# Nanobody changes against 5-formyltetrahydrofolate cyclo-ligase

The target was 5-formyltetrahydrofolate cyclo-ligase from Bittarella massiliensis.

Target sequence: MAEKAVSKKEARERARSYRQGLRPGPKNKMDTAIARGFFEGAGGDERGAALYYSLPQEVDTRRIMRRLLAEGKRVYLPQTSPAGKMRMVRFEGSRQLAKGPYGILEPTGSTVLDKRMALPILVPGLAFDRRGHRVGYGGGYYDRYLKNYPGLKVGLCYEACLLDEIEVDPWDQPVDILLTERGEYAAKR

Starting nanobody, numbered sequentially along the chain: QVQLQESGGGLVQAGGSLRLSCAASEHIFGILPTGWFRQAPGKEREFVAAIKVIGGTTYYADSVKGRFTISRDNAKRTQYLQMSSLKPEDTAVYYCAASFNEYGLSDPKEYDYWGQGTQVTVSS

Predicted complex (target, then binder):
């Protein structure tokens, strides 16, 4: 049997197993390398970036966010509503965070990112494949937000969570770049 | 570029108290974890204390626990190190530092910005 497509369920299971076994030291080294890769590439945009506020087992975007803010650049973070809609809201410091509807910290500000700015956006996922497809925890928030998004879409993952091919649905929105601790890869067409 | 400036150092008698301040040129105190390190002549720079941004969790070296208190005033963009029950072995140059990273805050290699230091001398 060829190692072509894995199901979304299998991709999630592999990614969760890897992340559960990941120790803090090796994780820190990988997160450091990923942050360096971002700033050597899309992180050079003088205006800023859209990111996500990472959970402990995700790629650490908090260090990326902190450096962007320290450099005087704009940071936008996701804010969700009960209706399943997501918008990117300007974030300037820790006082602008509160628990959202799902118990995850979200920005409390009201300055919404205009997609026409075409800022680079860092996209979370449990696993990605070489074509830029991703598997998350569900909900479809990023697939809806990324539809017609004009800026560079950068998927962050550990190399161990980057698969050759994951089964996809017609509505899935791929990223343009995959960034791991080993480098960046343009998504295969 | 972030700049950090320490103040409040000086000469103090053993058993005395001193409060160090660290001011920042940017809005880093709502963003970056910060810490204090010290270096005595002929010794390596050693960890003293650190404080996280969210939750305000504090960490102390065993040698200062119970005697030193790290705190922060975000409105003044200033971090403080309150030192009490000072001993001659606390004599050192004290450095303020800030990090992009919450991992390993006791490791000076994890810090991205450093102040120039302030001398604390504890006489017997």

All structures and outcomes here were predicted by computer, and none was measured at the bench.

## Step 1: I31V and F100L

The binder's I31, in CDR1, lay against target R66 and L69, while F100, in CDR3, covered target R66, R67 and A70. Each also had a backbone hydrogen bond with R66. With both side chains made smaller, the nanobody was predicted to bind worse, and the starting design was kept.

The variant could not be placed reliably on the target. Losing hydrophobic bulk may have loosened the fit, but the two changes could not be judged separately.

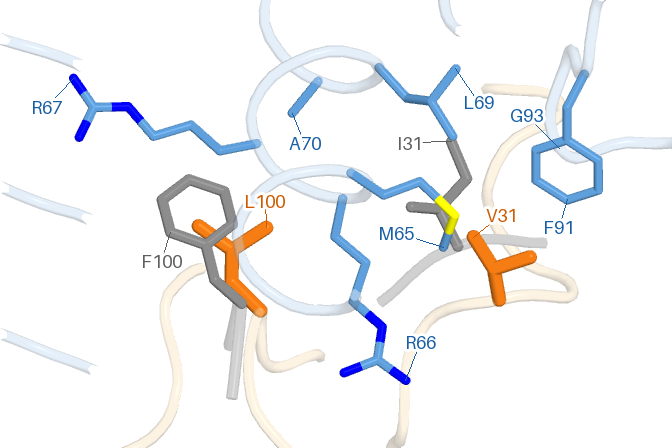
I31V and F100L near target R66, R67, L69 and A70, with old side chains in gray, new ones in orange and target residues in blue. The close-ups each come from a single predicted structure, whose polar contacts are dashed; the discussion ignores those that don't recur across predictions.

## Step 2: F100Y

This change added a hydroxyl to the binder ring that rested on target R66, R67 and A70. Predicted binding was about the same, so F100 stayed.

Y100 kept the backbone hydrogen bond and the contacts with both arginines, though not with A70. The hydroxyl apparently found nothing useful to do.

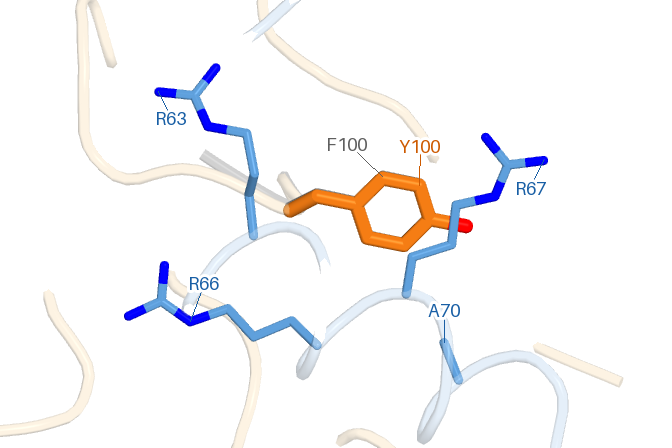
F100Y beside target R63, R66, R67 and A70.

## Step 3: I31W and P33D

In the binder's CDR1, I31 touched target R66 and L69, and P33 also leaned on R66. They became tryptophan and aspartate. The pair was predicted to bind worse and was dropped.

No dependable binding arrangement emerged. An acid near an arginine can be favorable, but removing proline may have relaxed the loop, or the tryptophan may have been too bulky.

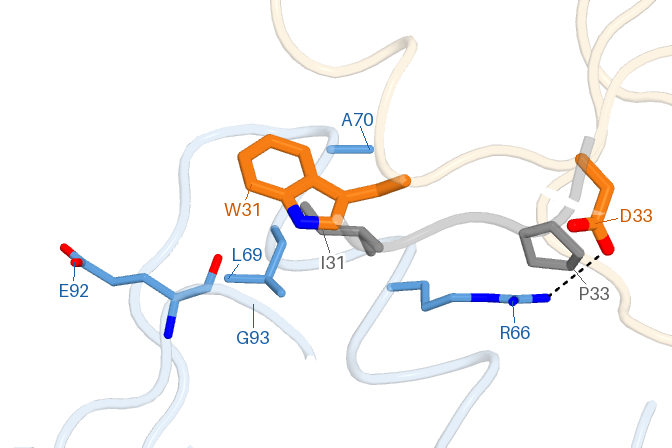
I31W and P33D with target R66, L69, A70 and G93.

## Step 4: L32R and N101F

Arginine replaced binder L32, a CDR1 residue lying against target R66. Phenylalanine replaced binder N101, which hydrogen-bonded from CDR3 to target N28 and R63. The prediction was for worse binding, leaving the starting design in place.

The position of this variant on the target was uncertain. A positive charge beside R66 and the loss of asparagine's hydrogen-bonding amide were both plausible causes.

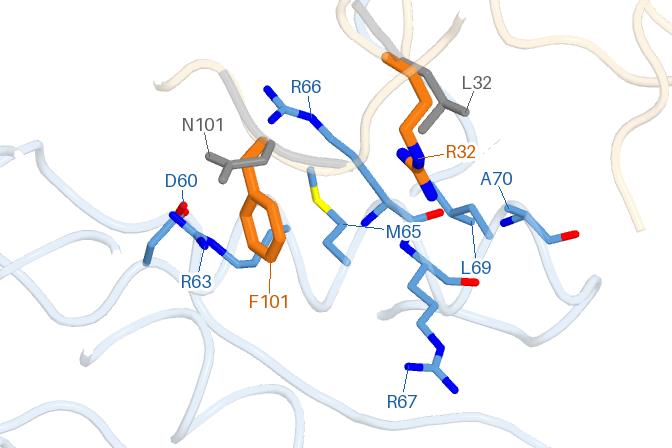
L32R and N101F laid onto the earlier design's pose, near target D60, R63, R66 and R67.

## Step 5: L32F

Binder L32, whose contact was with target R66, became phenylalanine. This variant was predicted to bind far better and became the best design so far.

F32 still met R66. A flat aromatic ring can lie against arginine's guanidinium group in a cation–π interaction, which leucine cannot offer, and that was a likely source of the gain. The surroundings shifted too: binder V2 reached target A70, and binder N101 settled against target R63 while losing its hydrogen bond to target N28. Binder I31 gave up its packing against target R66 and L69.

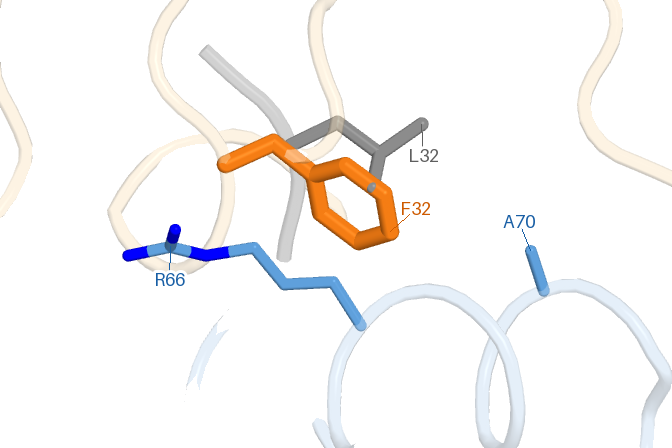
L32F next to target R66 and A70.

## Step 6: I31E and Y103N

With F32 carried forward, binder I31 sat against target F91 and G93 and retained its backbone hydrogen bond with R66. Binder Y103, in CDR3, lay across target P24, G25 and N28. Changing them to glutamate and asparagine gave a design predicted to bind far worse, and neither change was kept.

There was no trustworthy pose to inspect. A charge in a nonpolar spot could have hurt, as could the loss of the tyrosine's broad face.

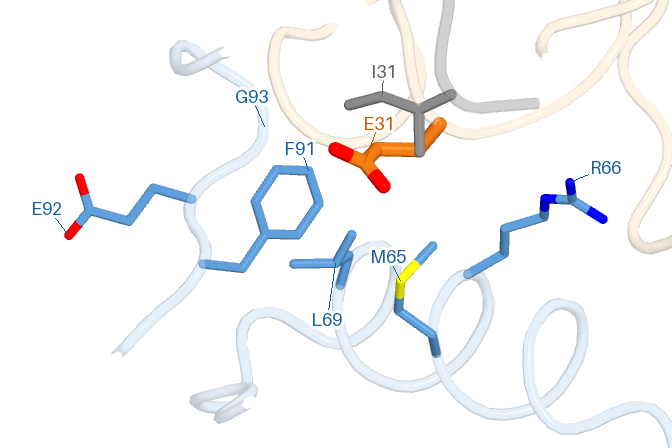
I31E laid onto the earlier design's pose, among target R66, L69, F91, E92 and G93.

## Step 7: V53L and Y113R

Binder V53, in CDR2, only grazed target Y53 and R66, while binder Y113, in CDR3, rested on target A70. With leucine and arginine in their places, predicted binding was far worse than for the best design so far.

L53 brushed R66, and R113 made only marginal contact with A70. Binder E102 gained packing against R66, evidently without compensating. Poorer coverage of A70 or extra positive charge near an arginine-rich helix might explain the result, although V53L could also have contributed.

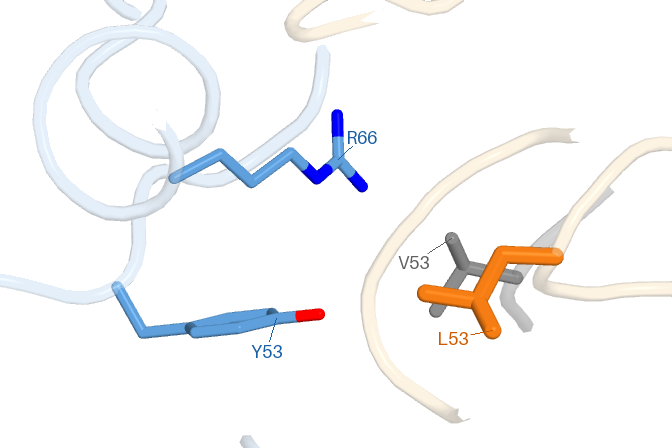
V53L with target Y53 and R66.

## Step 8: I28F and F32L

Binder I28, a CDR1 residue with no consistent target contact, became phenylalanine, and binder F32, against target R66, went back to leucine. The result was predicted to bind far worse, so I28 and F32 remained.

F28 reached target L69, A70 and G93, and L32 still touched R66, but binder V2 and Y113 both lost A70. Given step 5, removing the ring at 32 was the likeliest cause. The new contacts at 28 did not make up the difference.

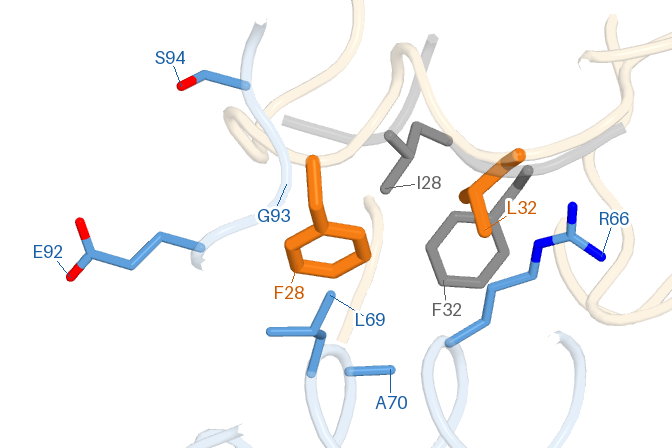
I28F and F32L near target R66, L69, A70 and G93.

## Step 9: F32W and F100N

Both of these binder phenylalanines touched target R66, and F100 also touched R67. One grew to tryptophan and the other became a small polar asparagine. Far worse binding was predicted, and the pair was discarded.

W32 stayed on R66. N100 preserved the backbone hydrogen bond but lay against target R63 in place of R66 and R67. That lost packing may have mattered, or the larger ring may have fitted poorly. Neither change was tested alone.

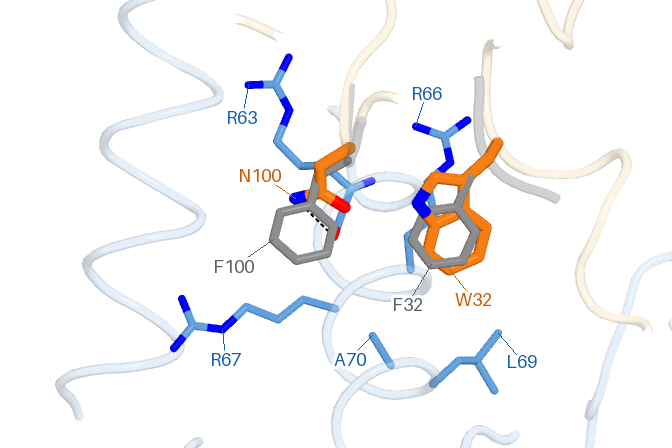
F32W and F100N around target R63, R66 and R67.

## Step 10: P33E and I54Y

Glutamate replaced binder P33, which leaned on target R66, and tyrosine replaced binder I54, a CDR2 residue just within reach of target Y53. The variant was predicted to bind worse and was not carried forward.

E33 formed a salt bridge with R66, and Y54 met target P56. Binder E26 and F29 also gained polar contacts with target R95 and S94, respectively. However, binder E102 lost its own bridge to R66, binder Y113 left target A70, and binder R77 came close to the similarly charged R95. The new bridge at 33 may simply have displaced an existing one.

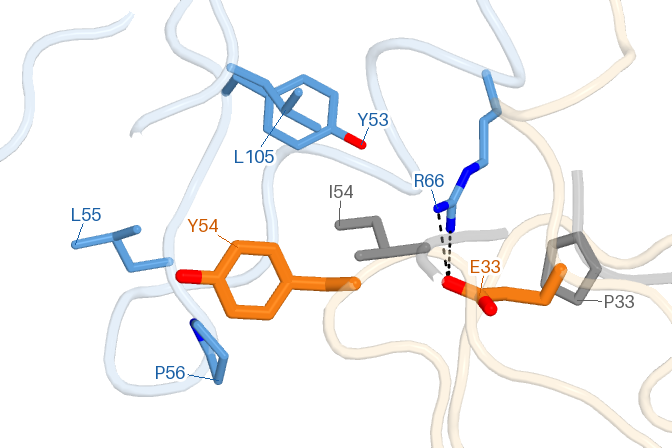
P33E and I54Y with target Y53, P56 and R66.

## Step 11: F100E

Binder F100, lying along target R66 and R67, was changed to glutamate. This design was predicted to bind worse, and the phenylalanine was retained.

E100 kept the backbone hydrogen bond and touched R67, but no longer packed against R66 and formed no salt bridge. Binder I31 picked up target L69. Position 100 seemed to benefit more from nonpolar contact with the arginines than from an opposite charge.

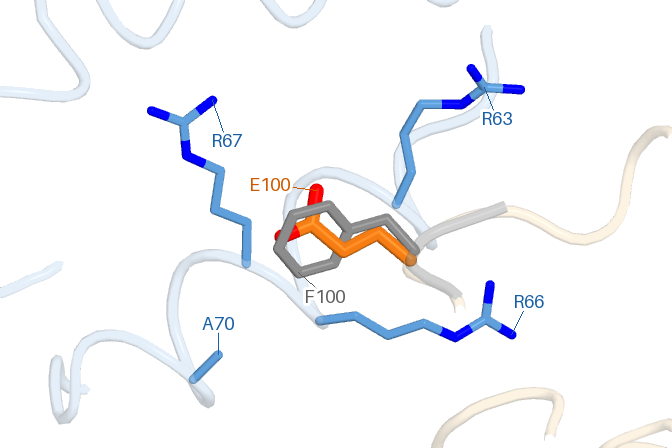
F100E beside target R63, R66, R67 and A70.

## Step 12: Y103Q

Glutamine took the place of binder Y103, which spanned P24, G25 and N28 on a target helix. Predicted binding worsened, so the best design so far stood.

Q103 reached only N28. Binder N101 gained hydrogen bonds to target N28 and R63, and binder E102 gained packing against target R66. These apparently did not replace a ring lying over proline and glycine, which offer a shallow surface suited to a flat side chain.

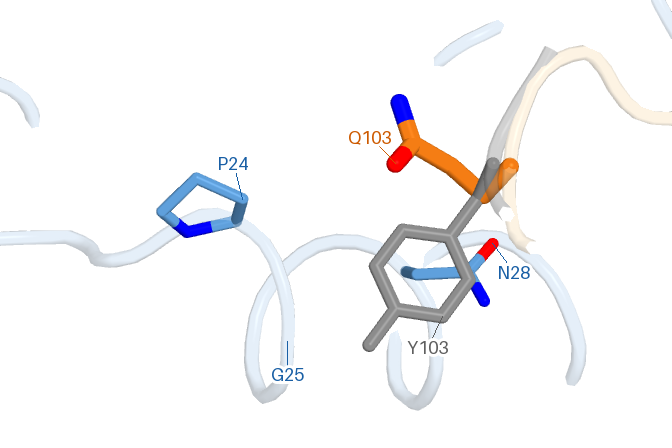
Y103Q at target P24, G25 and N28.

## Step 13: Y103W

The same binder tyrosine, over target P24, G25 and N28, was changed to tryptophan. The nanobody was predicted to bind worse, and Y103 stayed.

W103 touched the same residues, so the contacts did not explain the loss. Together with step 12, this suggested a preference for tyrosine's particular size or shape.

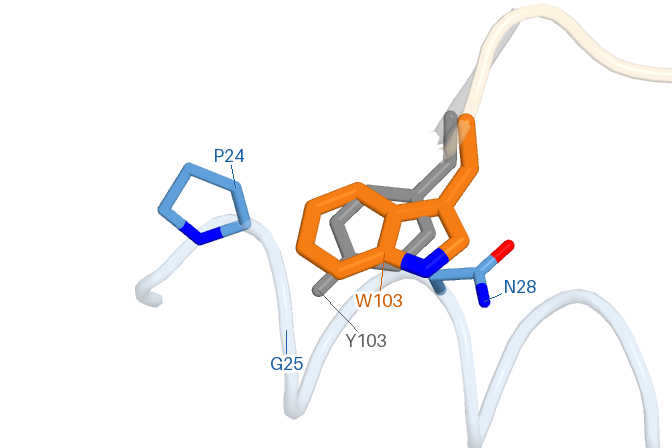
Y103W at target P24, G25 and N28.

## Step 14: I31R

Binder I31, nestled against target F91 and G93 with a backbone hydrogen bond to R66, became arginine. This single change made predicted binding far worse and was rejected.

No reliable complex was obtained. A long, charged side chain probably suited neither the nonpolar contact with F91 nor the nearby R66. This also made I31E a plausible contributor in step 6.

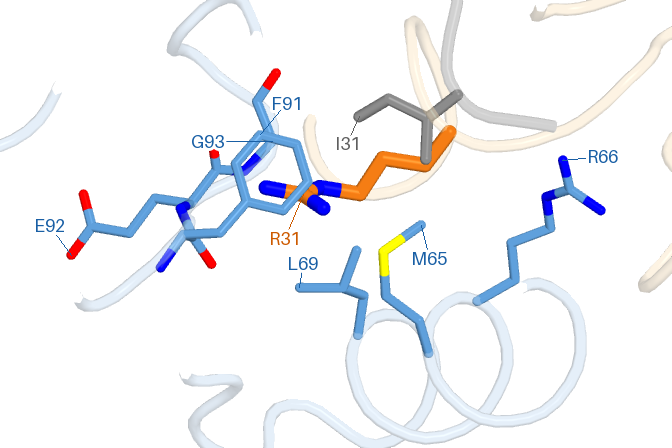
I31R laid onto the earlier design's pose, near target R66, L69, F91 and G93.

## Step 15: E102N

Binder E102, in CDR3, formed salt bridges with target R62 and R66. With the shorter, neutral asparagine there, the design was predicted to bind far worse, so the glutamate remained.

The variant had no well-defined placement on the target. Asparagine cannot form salt bridges, which suggested that this charge pairing helped anchor the loop.

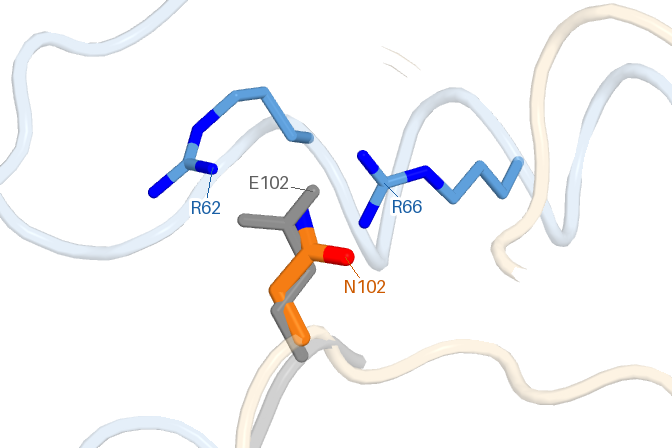
E102N laid onto the earlier design's pose, with target R62 and R66.

## Step 16: F100L and K109S

Leucine replaced binder F100, which lay on target R66 and R67, and serine replaced binder K109, a CDR3 residue without a lasting target contact. The combination was predicted to bind better, and both changes were kept.

L100 made the same contacts as F100, including the backbone hydrogen bond, and S109 had no steady partner either, so contacts did not explain the gain. Leucine may have fitted more comfortably, or removing a positive charge may have helped near this basic surface. F100L had also appeared in step 1, but with I31V and without F32, so its own effect remained unknown.

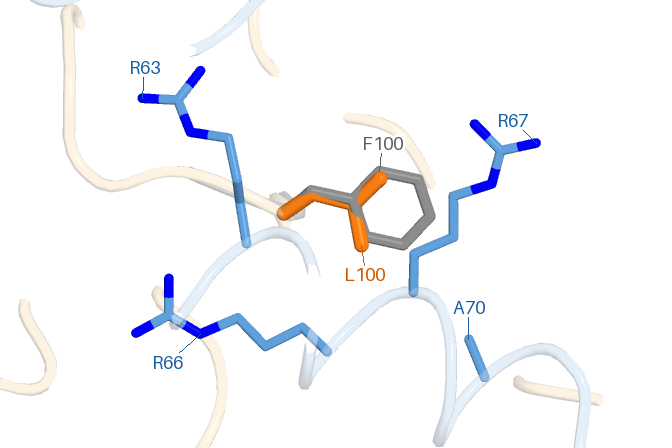
F100L beside target R63, R66, R67 and A70.

## The resulting design

The best design overall carried L32F, F100L and K109S. It was predicted to bind far better than the start, with moderate confidence in the modelled interface.

Final sequence: QVQLQESGGGLVQAGGSLRLSCAASEHIFGIFPTGWFRQAPGKEREFVAAIKVIGGTTYYADSVKGRFTISRDNAKRTQYLQMSSLKPEDTAVYYCAASLNEYGLSDPSEYDYWGQGTQVTVSS

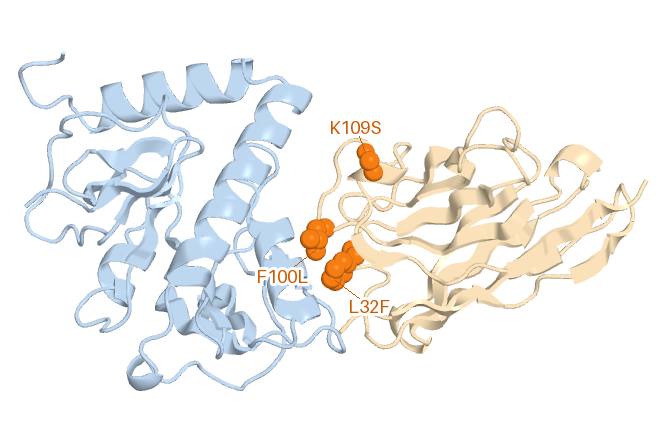
The whole final complex, with the target in pale blue, the binder in pale orange and the side chains changed by L32F, F100L and K109S as orange spheres.

## What this target wants from a binder

The predictions favored surrounding target R66 with nonpolar side chains and a well-placed acid. On the binder, that meant phenylalanine at 32, the clearest single gain, and glutamate at 102 to bridge target R62 and R66. Position 100 did best with leucine, phenylalanine or tyrosine along target R66 and R67. Binder P33 also lined this site, though it was never changed alone.

Around that center, the predictions favored binder I31 against target F91 and G93, and binder Y103 over target P24, G25 and N28. Binder V2 and Y113 covered target A70, and designs that weakened this coverage fared worse, always with several changes involved.

They disfavored arginine at 31, asparagine at 102, glutamine or tryptophan at 103, and glutamate at 100. No variant that added an arginine helped, but neither did any that added an acid. Against this basic patch, the predictions favored keeping the existing salt bridges and fitting nonpolar side chains around them.